Tuning an antibody against a Roadblock/LAMTOR2 domain

This site on a Roadblock/LAMTOR2 domain-containing protein from Desulfurobacteriaceae poses a problem of mixed chemistry. Across its helices, strands and loops, oily side chains lie among amides and charges. An antibody Fv has to cover the oily patches without stranding polar groups that would otherwise be bonded to water. All structures and binding effects described here are model predictions, and none has been measured.

Target sequence: MTNIAEKAMEEIPYITGYAAVKFNGDILSITGEETEKILNDIQAIVKNYINIYQTLGEYAVGIPKEILMNTTEITLLIRLFYNNEFFQLALLKKDANLGYTRYMLHQYSKVIAEEV

Starting Fv: VH: QVQLQQSDAELVKPGASVKISCKASGYTYKYYSLHWVKQKPEQGLEWIGYINIYNGNTKYNEKFKGKATLTADKSSSTAYMQLNSLTSEDSAVYFCKMSDNLYWGQGTTLTVSS VL: DIVMTQSQKFMSTSLGNRVSVTCKASQNIFNSLAWFQQKPGQSPKTLIYSASNRKSGVPDRFTGSGSGTDFTLTINNVQSEDLAEYFCQQDFFGPPTFGGGTKLEIK

A model of the two together, with the target as the first chain:
Amino acid sequence: MTNIAEKAMEEIPYITGYAAVKFNGDILSITGEETEKILNDIQAIVKNYINIYQTLGEYAVGIPKEILMNTTEITLLIRLFYNNEFFQLALLKKDANLGYTRYMLHQYSKVIAEEV
Amino acid sequence: QVQLQQSDAELVKPGASVKISCKASGYTYKYYSLHWVKQKPEQGLEWIGYINIYNGNTKYNEKFKGKATLTADKSSSTAYMQLNSLTSEDSAVYFCKMSDNLYWGQGTTLTVSS
Amino acid sequence: DIVMTQSQKFMSTSLGNRVSVTCKASQNIFNSLAWFQQKPGQSPKTLIYSASNRKSGVPDRFTGSGSGTDFTLTINNVQSEDLAEYFCQQDFFGPPTFGGGTKLEIK
Repeated sequence: MTNIAEKAMEEIPYITGYAAVKFNGDILSITGEETEKILNDIQAIVKNYINIYQTLGEYAVGIPKEILMNTTEITLLIRLFYNNEFFQLALLKKDANLGYTRYMLHQYSKVIAEEV
Repeated sequence: QVQLQQSDAELVKPGASVKISCKASGYTYKYYSLHWVKQKPEQGLEWIGYINIYNGNTKYNEKFKGKATLTADKSSSTAYMQLNSLTSEDSAVYFCKMSDNLYWGQGTTLTVSS
Repeated sequence: DIVMTQSQKFMSTSLGNRVSVTCKASQNIFNSLAWFQQKPGQSPKTLIYSASNRKSGVPDRFTGSGSGTDFTLTINNVQSEDLAEYFCQQDFFGPPTFGGGTKLEIK
């Protein structure tokens, strides 16, 4: 199994934490002390985000793809991959290049999809 | 090839405790969890909980909190389920299952007899 | 909790026929659905994972289909060894839950 968390820490210069987690709760890859501390809360947030979509109906809002949460110092970027039943979380420094990060998370999703 | 090998059948008295094991062997991704499932005769499957062998994280079905305690030994890739204060209601076959849904243990029959 | 419903508890068929076992989820579970086969006195055996992916070694006469809330296991060219109970299971966020099972009889 490819260690995607290590790849992310090497390839995304402003990243401070990474996780790939199946919807069922299994951790596929993780690194960063802060990421580990918040993971249960992140899973709850993702679950509730999907529940909002189910309540509003797919006609009005489509399906949830991404959560972006900013603090004064960091950005949390979460992307959902329904066909392979997982999400990715990136903890990013302020002023992160989100376009590059989204591109890299997409590349990692292909590797994960081959291995799950 | 992944294989889940469970401990042998148990015959125990009411009020006792029992510890059932499930050993994983073969190539597995280290962050996968083992789930425990209860099946009484002619009844469906009931989820008890899971444990991640690598980091020890657990989650329980509320119904089984206090009844079941899940532990693991990372070095031997073995998960354990302890069942406490046994009654006839606990007589069942108990399975472990890989969280990827691809592999099941052979089952451990527990008979609680007065 | 997500309730998984298999509306037919028993099904009867003849060798060579095609049979469909259905499973309905109480909410959208996307494709987070597995199918298991359990023969009398044995542990469950995985047939299908992620709604439509056949586990290695499972005969291609077993196919899984559906997504969202409605799922089907289709058994083509039913064989005598297919005498078993078939369960669906979801594992979409939170605790996994199982369907009540469908027992297949072969005449």

Residues are numbered sequentially along each chain, without a standard antibody scheme. At the start, the heavy-chain CDR-H1 loop lies against target Ile27, Leu28 and Ile30, while the light-chain CDR-L3 loop meets target Phe23, Asn24 and a neighboring helix. Each trial is made on, and compared with, the working design, meaning the best one so far.

Trial 1. Swapping light-chain Phe93 to Trp, in CDR-L3, is predicted to weaken binding greatly. The phenylalanine nestles against target Phe23, Val46, Lys47 and Ile50, and forms a backbone-to-backbone hydrogen bond with Phe23. With tryptophan, the complex cannot be modelled reliably. The larger double ring may not fit a space that suits a single ring.

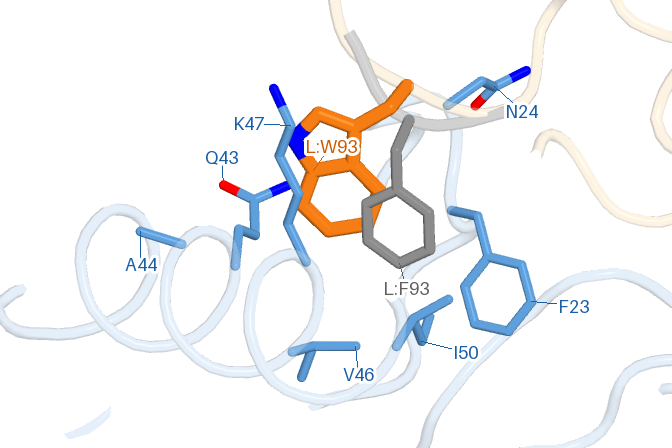
Light-chain Phe93 to Trp near target Phe23, Val46, Lys47 and Ile50, with the old side chain gray, the new one orange and target residues blue. Each close-up shows one of several predicted models, with close polar atoms joined by dashes; the description keeps to bonds found in a majority of the models.

Trial 2. Heavy-chain Tyr31 to Phe, together with light-chain Leu33 to Asp, ranks far worse. Tyr31, in CDR-H1, rests on target Ile27 and Ile30, while Leu33, in CDR-L1, only grazes target Glu85. The variant has no dependable placement. One swap removes a hydroxyl and the other puts an acid near an acid, and either could be responsible.

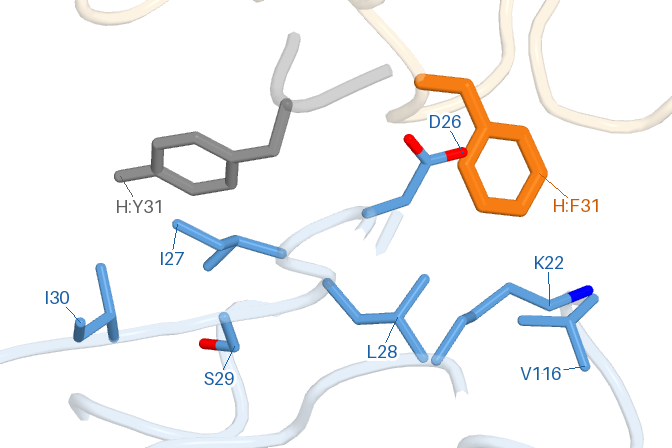
Heavy-chain Tyr31 to Phe near target Ile27 and Ile30, with the variant overlaid on the earlier pose.

Trial 3. Changing light-chain Asp91 to Lys, in CDR-L3, is predicted to weaken binding sharply. The aspartate lies against target Asn24 and hydrogen-bonds to it, but also sits near the like charge of target Glu85. Reversing the charge might seem helpful, yet it leaves the binding geometry uncertain. Lysine may be too long for the spot beside Asn24.

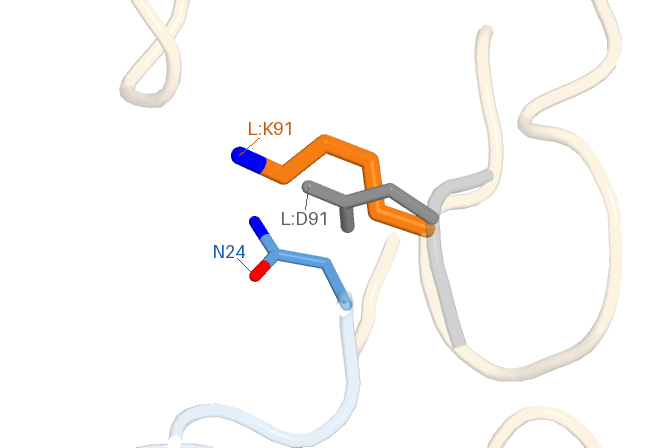
Light-chain Asp91 to Lys beside target Asn24, with the variant overlaid on the earlier pose.

Trial 4. With heavy-chain Tyr29 to Ser, in CDR-H1, the design ranks worse. The tyrosine touches target Met1 and Leu28 and hydrogen-bonds to the Leu28 backbone. The serine variant yields no trustworthy arrangement. Serine keeps a hydroxyl, but probably lacks the reach to make that bond.

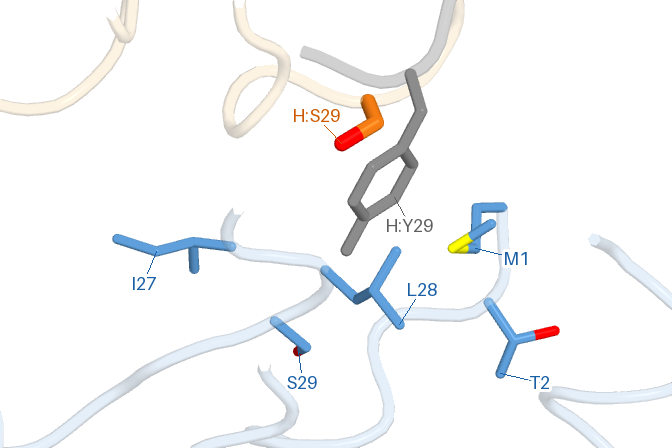
Heavy-chain Tyr29 to Ser near target Met1, Ile27 and Leu28.

Trial 5. Light-chain Leu33 to Met ranks about the same and is not kept. Leucine's faint touch on target Glu85 gives way to no lasting contact, and light-chain Asp91 loses its hydrogen bond to target Asn24. This peripheral position seems to tolerate another oily residue, and that bond may not be essential.

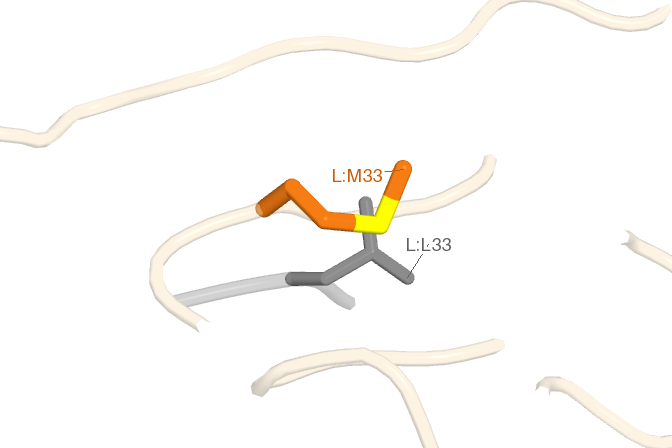
Light-chain Leu33 to Met, with no target residue near enough to be drawn.

Trial 6. Swapping heavy-chain Tyr29 to Phe is predicted to weaken binding substantially. The ring remains, but the hydroxyl that can bond to the target Leu28 backbone is gone, and no reliable complex emerges. Together with trial 4, this suggests a need for a polar tip held at tyrosine's distance. The contacts do not explain why phenylalanine fares worse than serine.

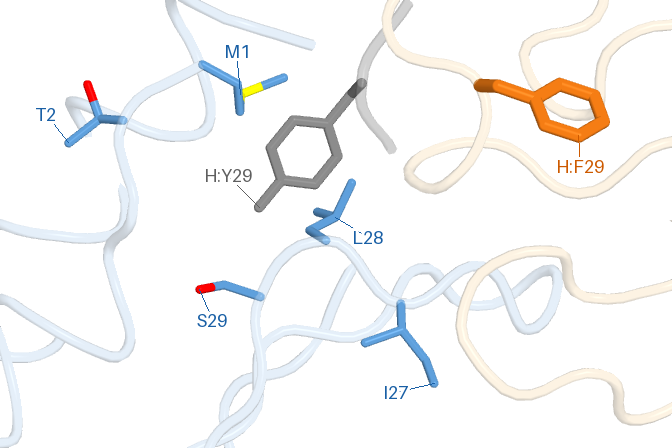
Heavy-chain Tyr29 to Phe near target Met1 and Leu28, with the variant overlaid on the earlier pose.

Trial 7. Heavy-chain Tyr27 to Trp, also in CDR-H1, ranks far worse. The tyrosine has no persistent contact with the target, and the variant's position is uncertain, so contacts offer no explanation. The bulkier ring might disturb the loop that presents heavy-chain Tyr29 and Tyr31.

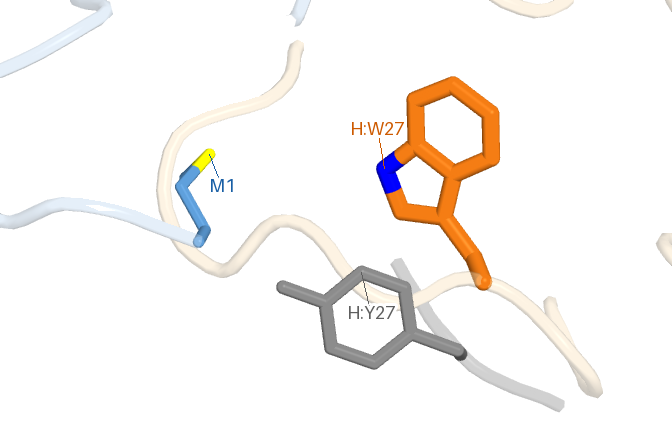
Heavy-chain Tyr27 to Trp near target Met1.

Trial 8. Turning light-chain Phe92 to Glu, in CDR-L3, is predicted to weaken binding by a wide margin. The ring lies against target Phe23 and Ile50, whereas the glutamate variant cannot be placed with confidence. Burying a carboxylate strips away its water, and these oily neighbors would likely offer little in return.

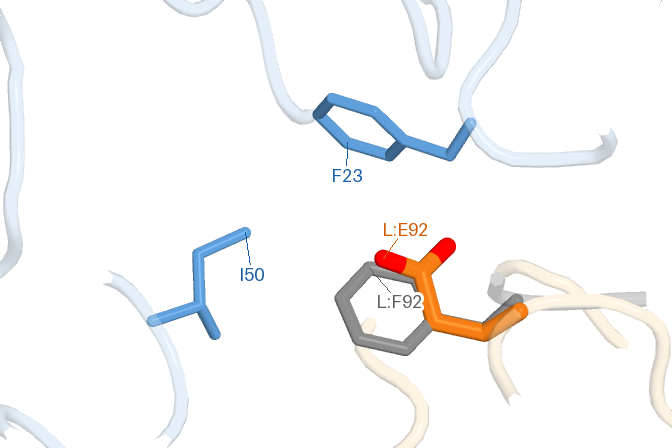
Light-chain Phe92 to Glu near target Phe23 and Ile50, with the variant overlaid on the earlier pose.

Trial 9. The pair heavy-chain Tyr29 to Leu and heavy-chain Ser99 to Ala ranks far worse. Ser99, in CDR-H3, hydrogen-bonds to target Asp26 and, through its backbone, to target Asn24. Both swaps remove a hydroxyl, and the resulting model is unreliable. Losing Tyr29's bond to target Leu28 would fit the earlier trials, but the two effects cannot be separated.

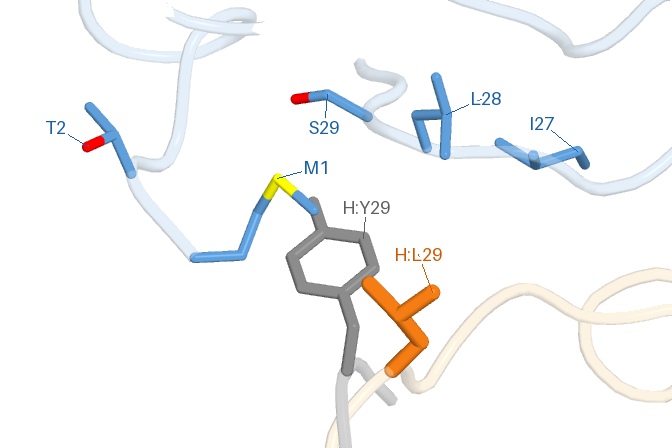
Heavy-chain Tyr29 to Leu near target Met1 and Leu28.

Trial 10. Combining light-chain Gln27 to Arg with light-chain Phe30 to Leu, both in CDR-L1, is predicted to weaken binding markedly. Gln27 hydrogen-bonds to target Gln54, and Phe30 leans on target Tyr82. The variant finds no convincing placement. A longer, charged side chain could spoil the first contact, and losing the aromatic ring could spoil the second.

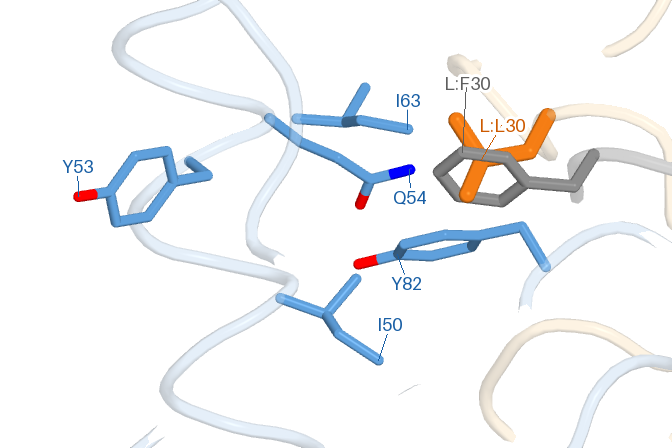
Light-chain Phe30 to Leu near target Ile50, Gln54 and Tyr82.

Trial 11. When light-chain Asn28 to Phe accompanies light-chain Asp91 to Glu, the design ranks far worse. Asn28, in CDR-L1, bonds through its backbone to target Gln54, and Asp91 sits against target Asn24. The new contacts are too uncertain to read. Both side chains grow, so crowding is plausible at either position.

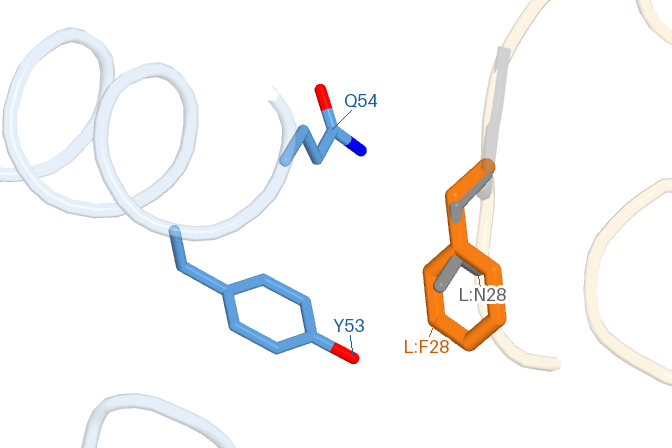
Light-chain Asn28 to Phe near target Tyr53 and Gln54, with the variant overlaid on the earlier pose.

Trial 12. Heavy-chain Asn52 to Arg, together with light-chain Asn31 to Lys, is predicted to strengthen binding. In CDR-H2, Asn52 makes no consistent contact, but arginine lies along target Ile27 and hydrogen-bonds to target Asn40 and the Gly25 backbone. Its long stem and polar tip seem suited to this mixed surface. In CDR-L1, Asn31 touches target Glu85 and bonds to the target Asn83 backbone, whereas lysine bonds to Glu85 through its own backbone. Its charge may suit that acid, though no salt bridge appears. Heavy-chain Tyr54 also gains contact with target Ile27, while heavy-chain Tyr29 leaves target Met1. Neither swap can take sole credit, and both enter the working design.

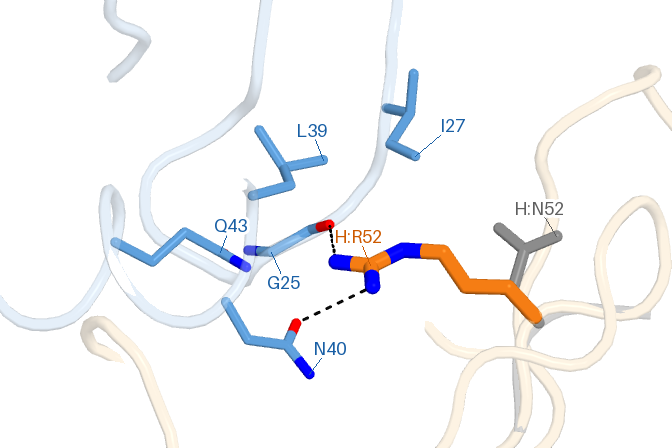
Heavy-chain Asn52 to Arg near target Gly25, Ile27 and Asn40, with the old binder overlaid on the new pose.

Trial 13. With light-chain Pro95 to Thr, in CDR-L3, the design ranks better, and the swap is carried forward. Both residues merely brush target Lys47, so direct contact does not explain the gain. Elsewhere, light-chain Phe30 picks up target Phe23 and Glu85, while heavy-chain Tyr54 leaves target Ile27 and heavy-chain Ser99 loses its bond to target Asp26. Removing proline's backbone constraint may let the light-chain loops settle more closely.

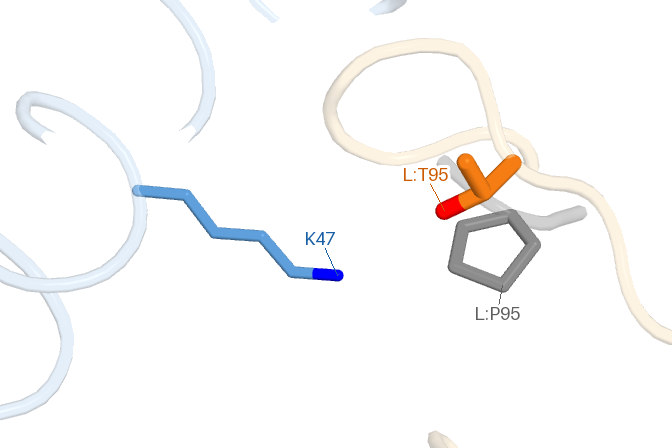
Light-chain Pro95 to Thr beside target Lys47.

Trial 14. Swapping heavy-chain Tyr31 to Glu is predicted to weaken binding. Tyrosine covers target Ile27 and Ile30, but glutamate reaches only Ile27. Heavy-chain Tyr29 loses its hydrogen bond to the target backbone, by now made at Ile27, and light-chain Lys31 no longer rests against target Glu85. Heavy-chain Ser99 regains its bond to target Asp26. An acid seems a poor cover for two isoleucines.

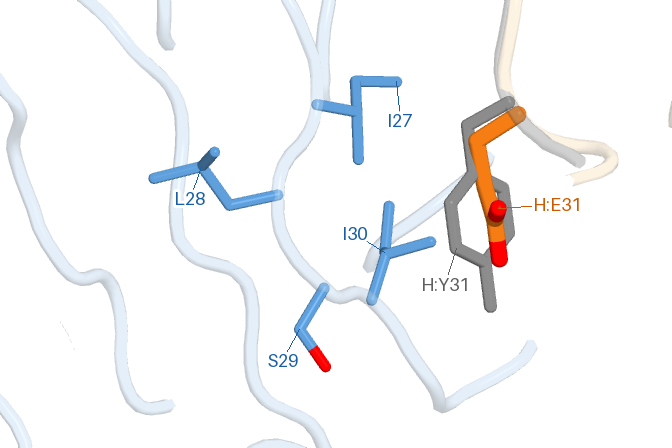
Heavy-chain Tyr31 to Glu near target Ile27 and Ile30.

Trial 15. Heavy-chain Tyr31 to Asn ranks worse. The neutral amide keeps target Ile27 and loses Ile30, just as glutamate does. Charge alone therefore seems not to explain trial 14, and the position probably needs a side chain broad enough to span both isoleucines.

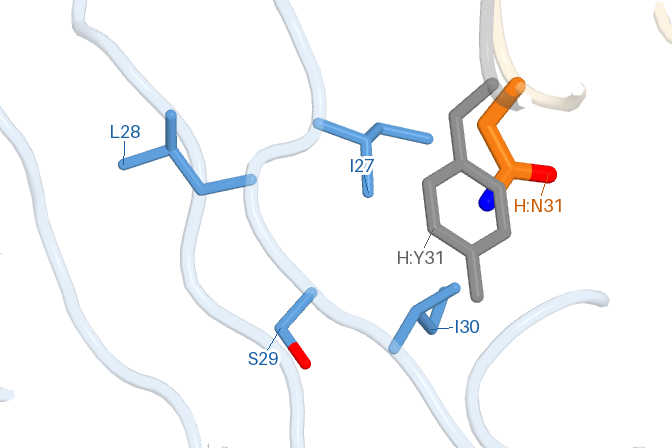
Heavy-chain Tyr31 to Asn near target Ile27 and Ile30.

Trial 16. Pairing heavy-chain Asn55 to Lys, in CDR-H2, with light-chain Thr95 to Glu is predicted to weaken binding. Lysine turns a glancing contact with target Glu36 into a salt bridge, while glutamate, like threonine, only skims target Lys47. The Fv also shifts. Hydrogen bonds form from heavy-chain Arg52 to the target Gly25 backbone, heavy-chain Ser99 to target Asp26, and light-chain Gln27 to target Gln54. However, heavy-chain Tyr50 loses its bond to target Asn40, heavy-chain Tyr54 leaves Glu36, and light-chain Phe30 leaves target Phe23. The new polar contacts apparently do not repay these losses, though neither swap is tested alone.

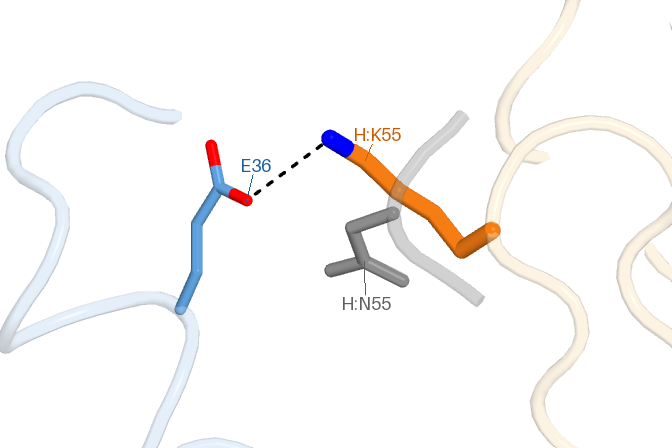
Heavy-chain Asn55 to Lys beside target Glu36.

Trial 17. Heavy-chain Ser99 to Asn leaves predicted binding essentially unchanged and is not adopted. Serine now scarcely reaches target Asp26, while the longer asparagine hydrogen-bonds to it. That bond may do little more than replace bonds to water.

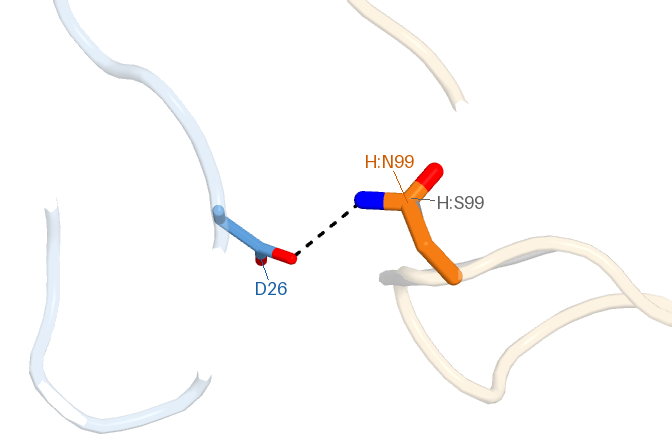
Heavy-chain Ser99 to Asn beside target Asp26.

The best design overall comes from trial 13 and carries heavy-chain Arg52, light-chain Lys31 and light-chain Thr95. It ranks far better than the start, although its interface is predicted with only moderate confidence.

Final Fv: VH: QVQLQQSDAELVKPGASVKISCKASGYTYKYYSLHWVKQKPEQGLEWIGYIRIYNGNTKYNEKFKGKATLTADKSSSTAYMQLNSLTSEDSAVYFCKMSDNLYWGQGTTLTVSS VL: DIVMTQSQKFMSTSLGNRVSVTCKASQNIFKSLAWFQQKPGQSPKTLIYSASNRKSGVPDRFTGSGSGTDFTLTINNVQSEDLAEYFCQQDFFGTPTFGGGTKLEIK

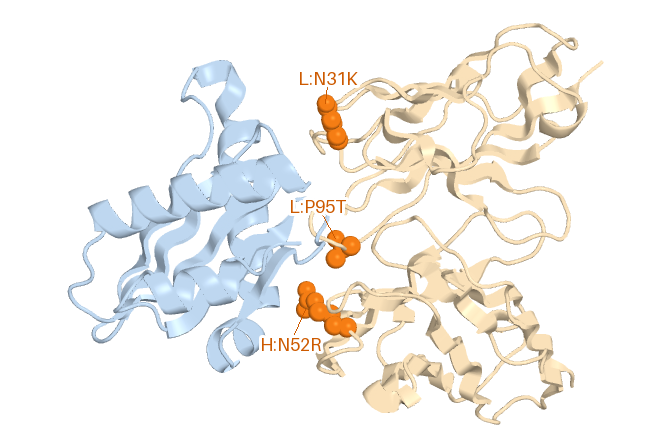
The final complex, with the target pale blue, the binder pale orange and side chains that differ from the start shown as orange spheres.

The predictions favor an aromatic cluster around target Phe23 and Ile50, supplied by light-chain Phe30, Phe92 and Phe93. Phe93 also reaches target Gln43, Val46, Lys47 and Phe87. Tryptophan at light-chain 93 and an acid at 92 are best avoided. Nearby, the models prefer the short light-chain Asp91 to lysine against target Asn24, and threonine to proline at light-chain 95.

Around target Ile27, the predictions favor side chains that combine reach with the right surface: heavy-chain Tyr29 to bond to the target backbone, and heavy-chain Tyr31, rather than a smaller polar residue, to cover Ile27 and Ile30. Heavy-chain Arg52, which in the final model bonds to target Asn40 and Gln43, is favored as a pair with light-chain Lys31 beside target Glu85. Extra bulk at heavy-chain 27 is disfavored, and adding a hydrogen bond or salt bridge brings no assured gain in predicted binding, especially if the aromatic contacts give way.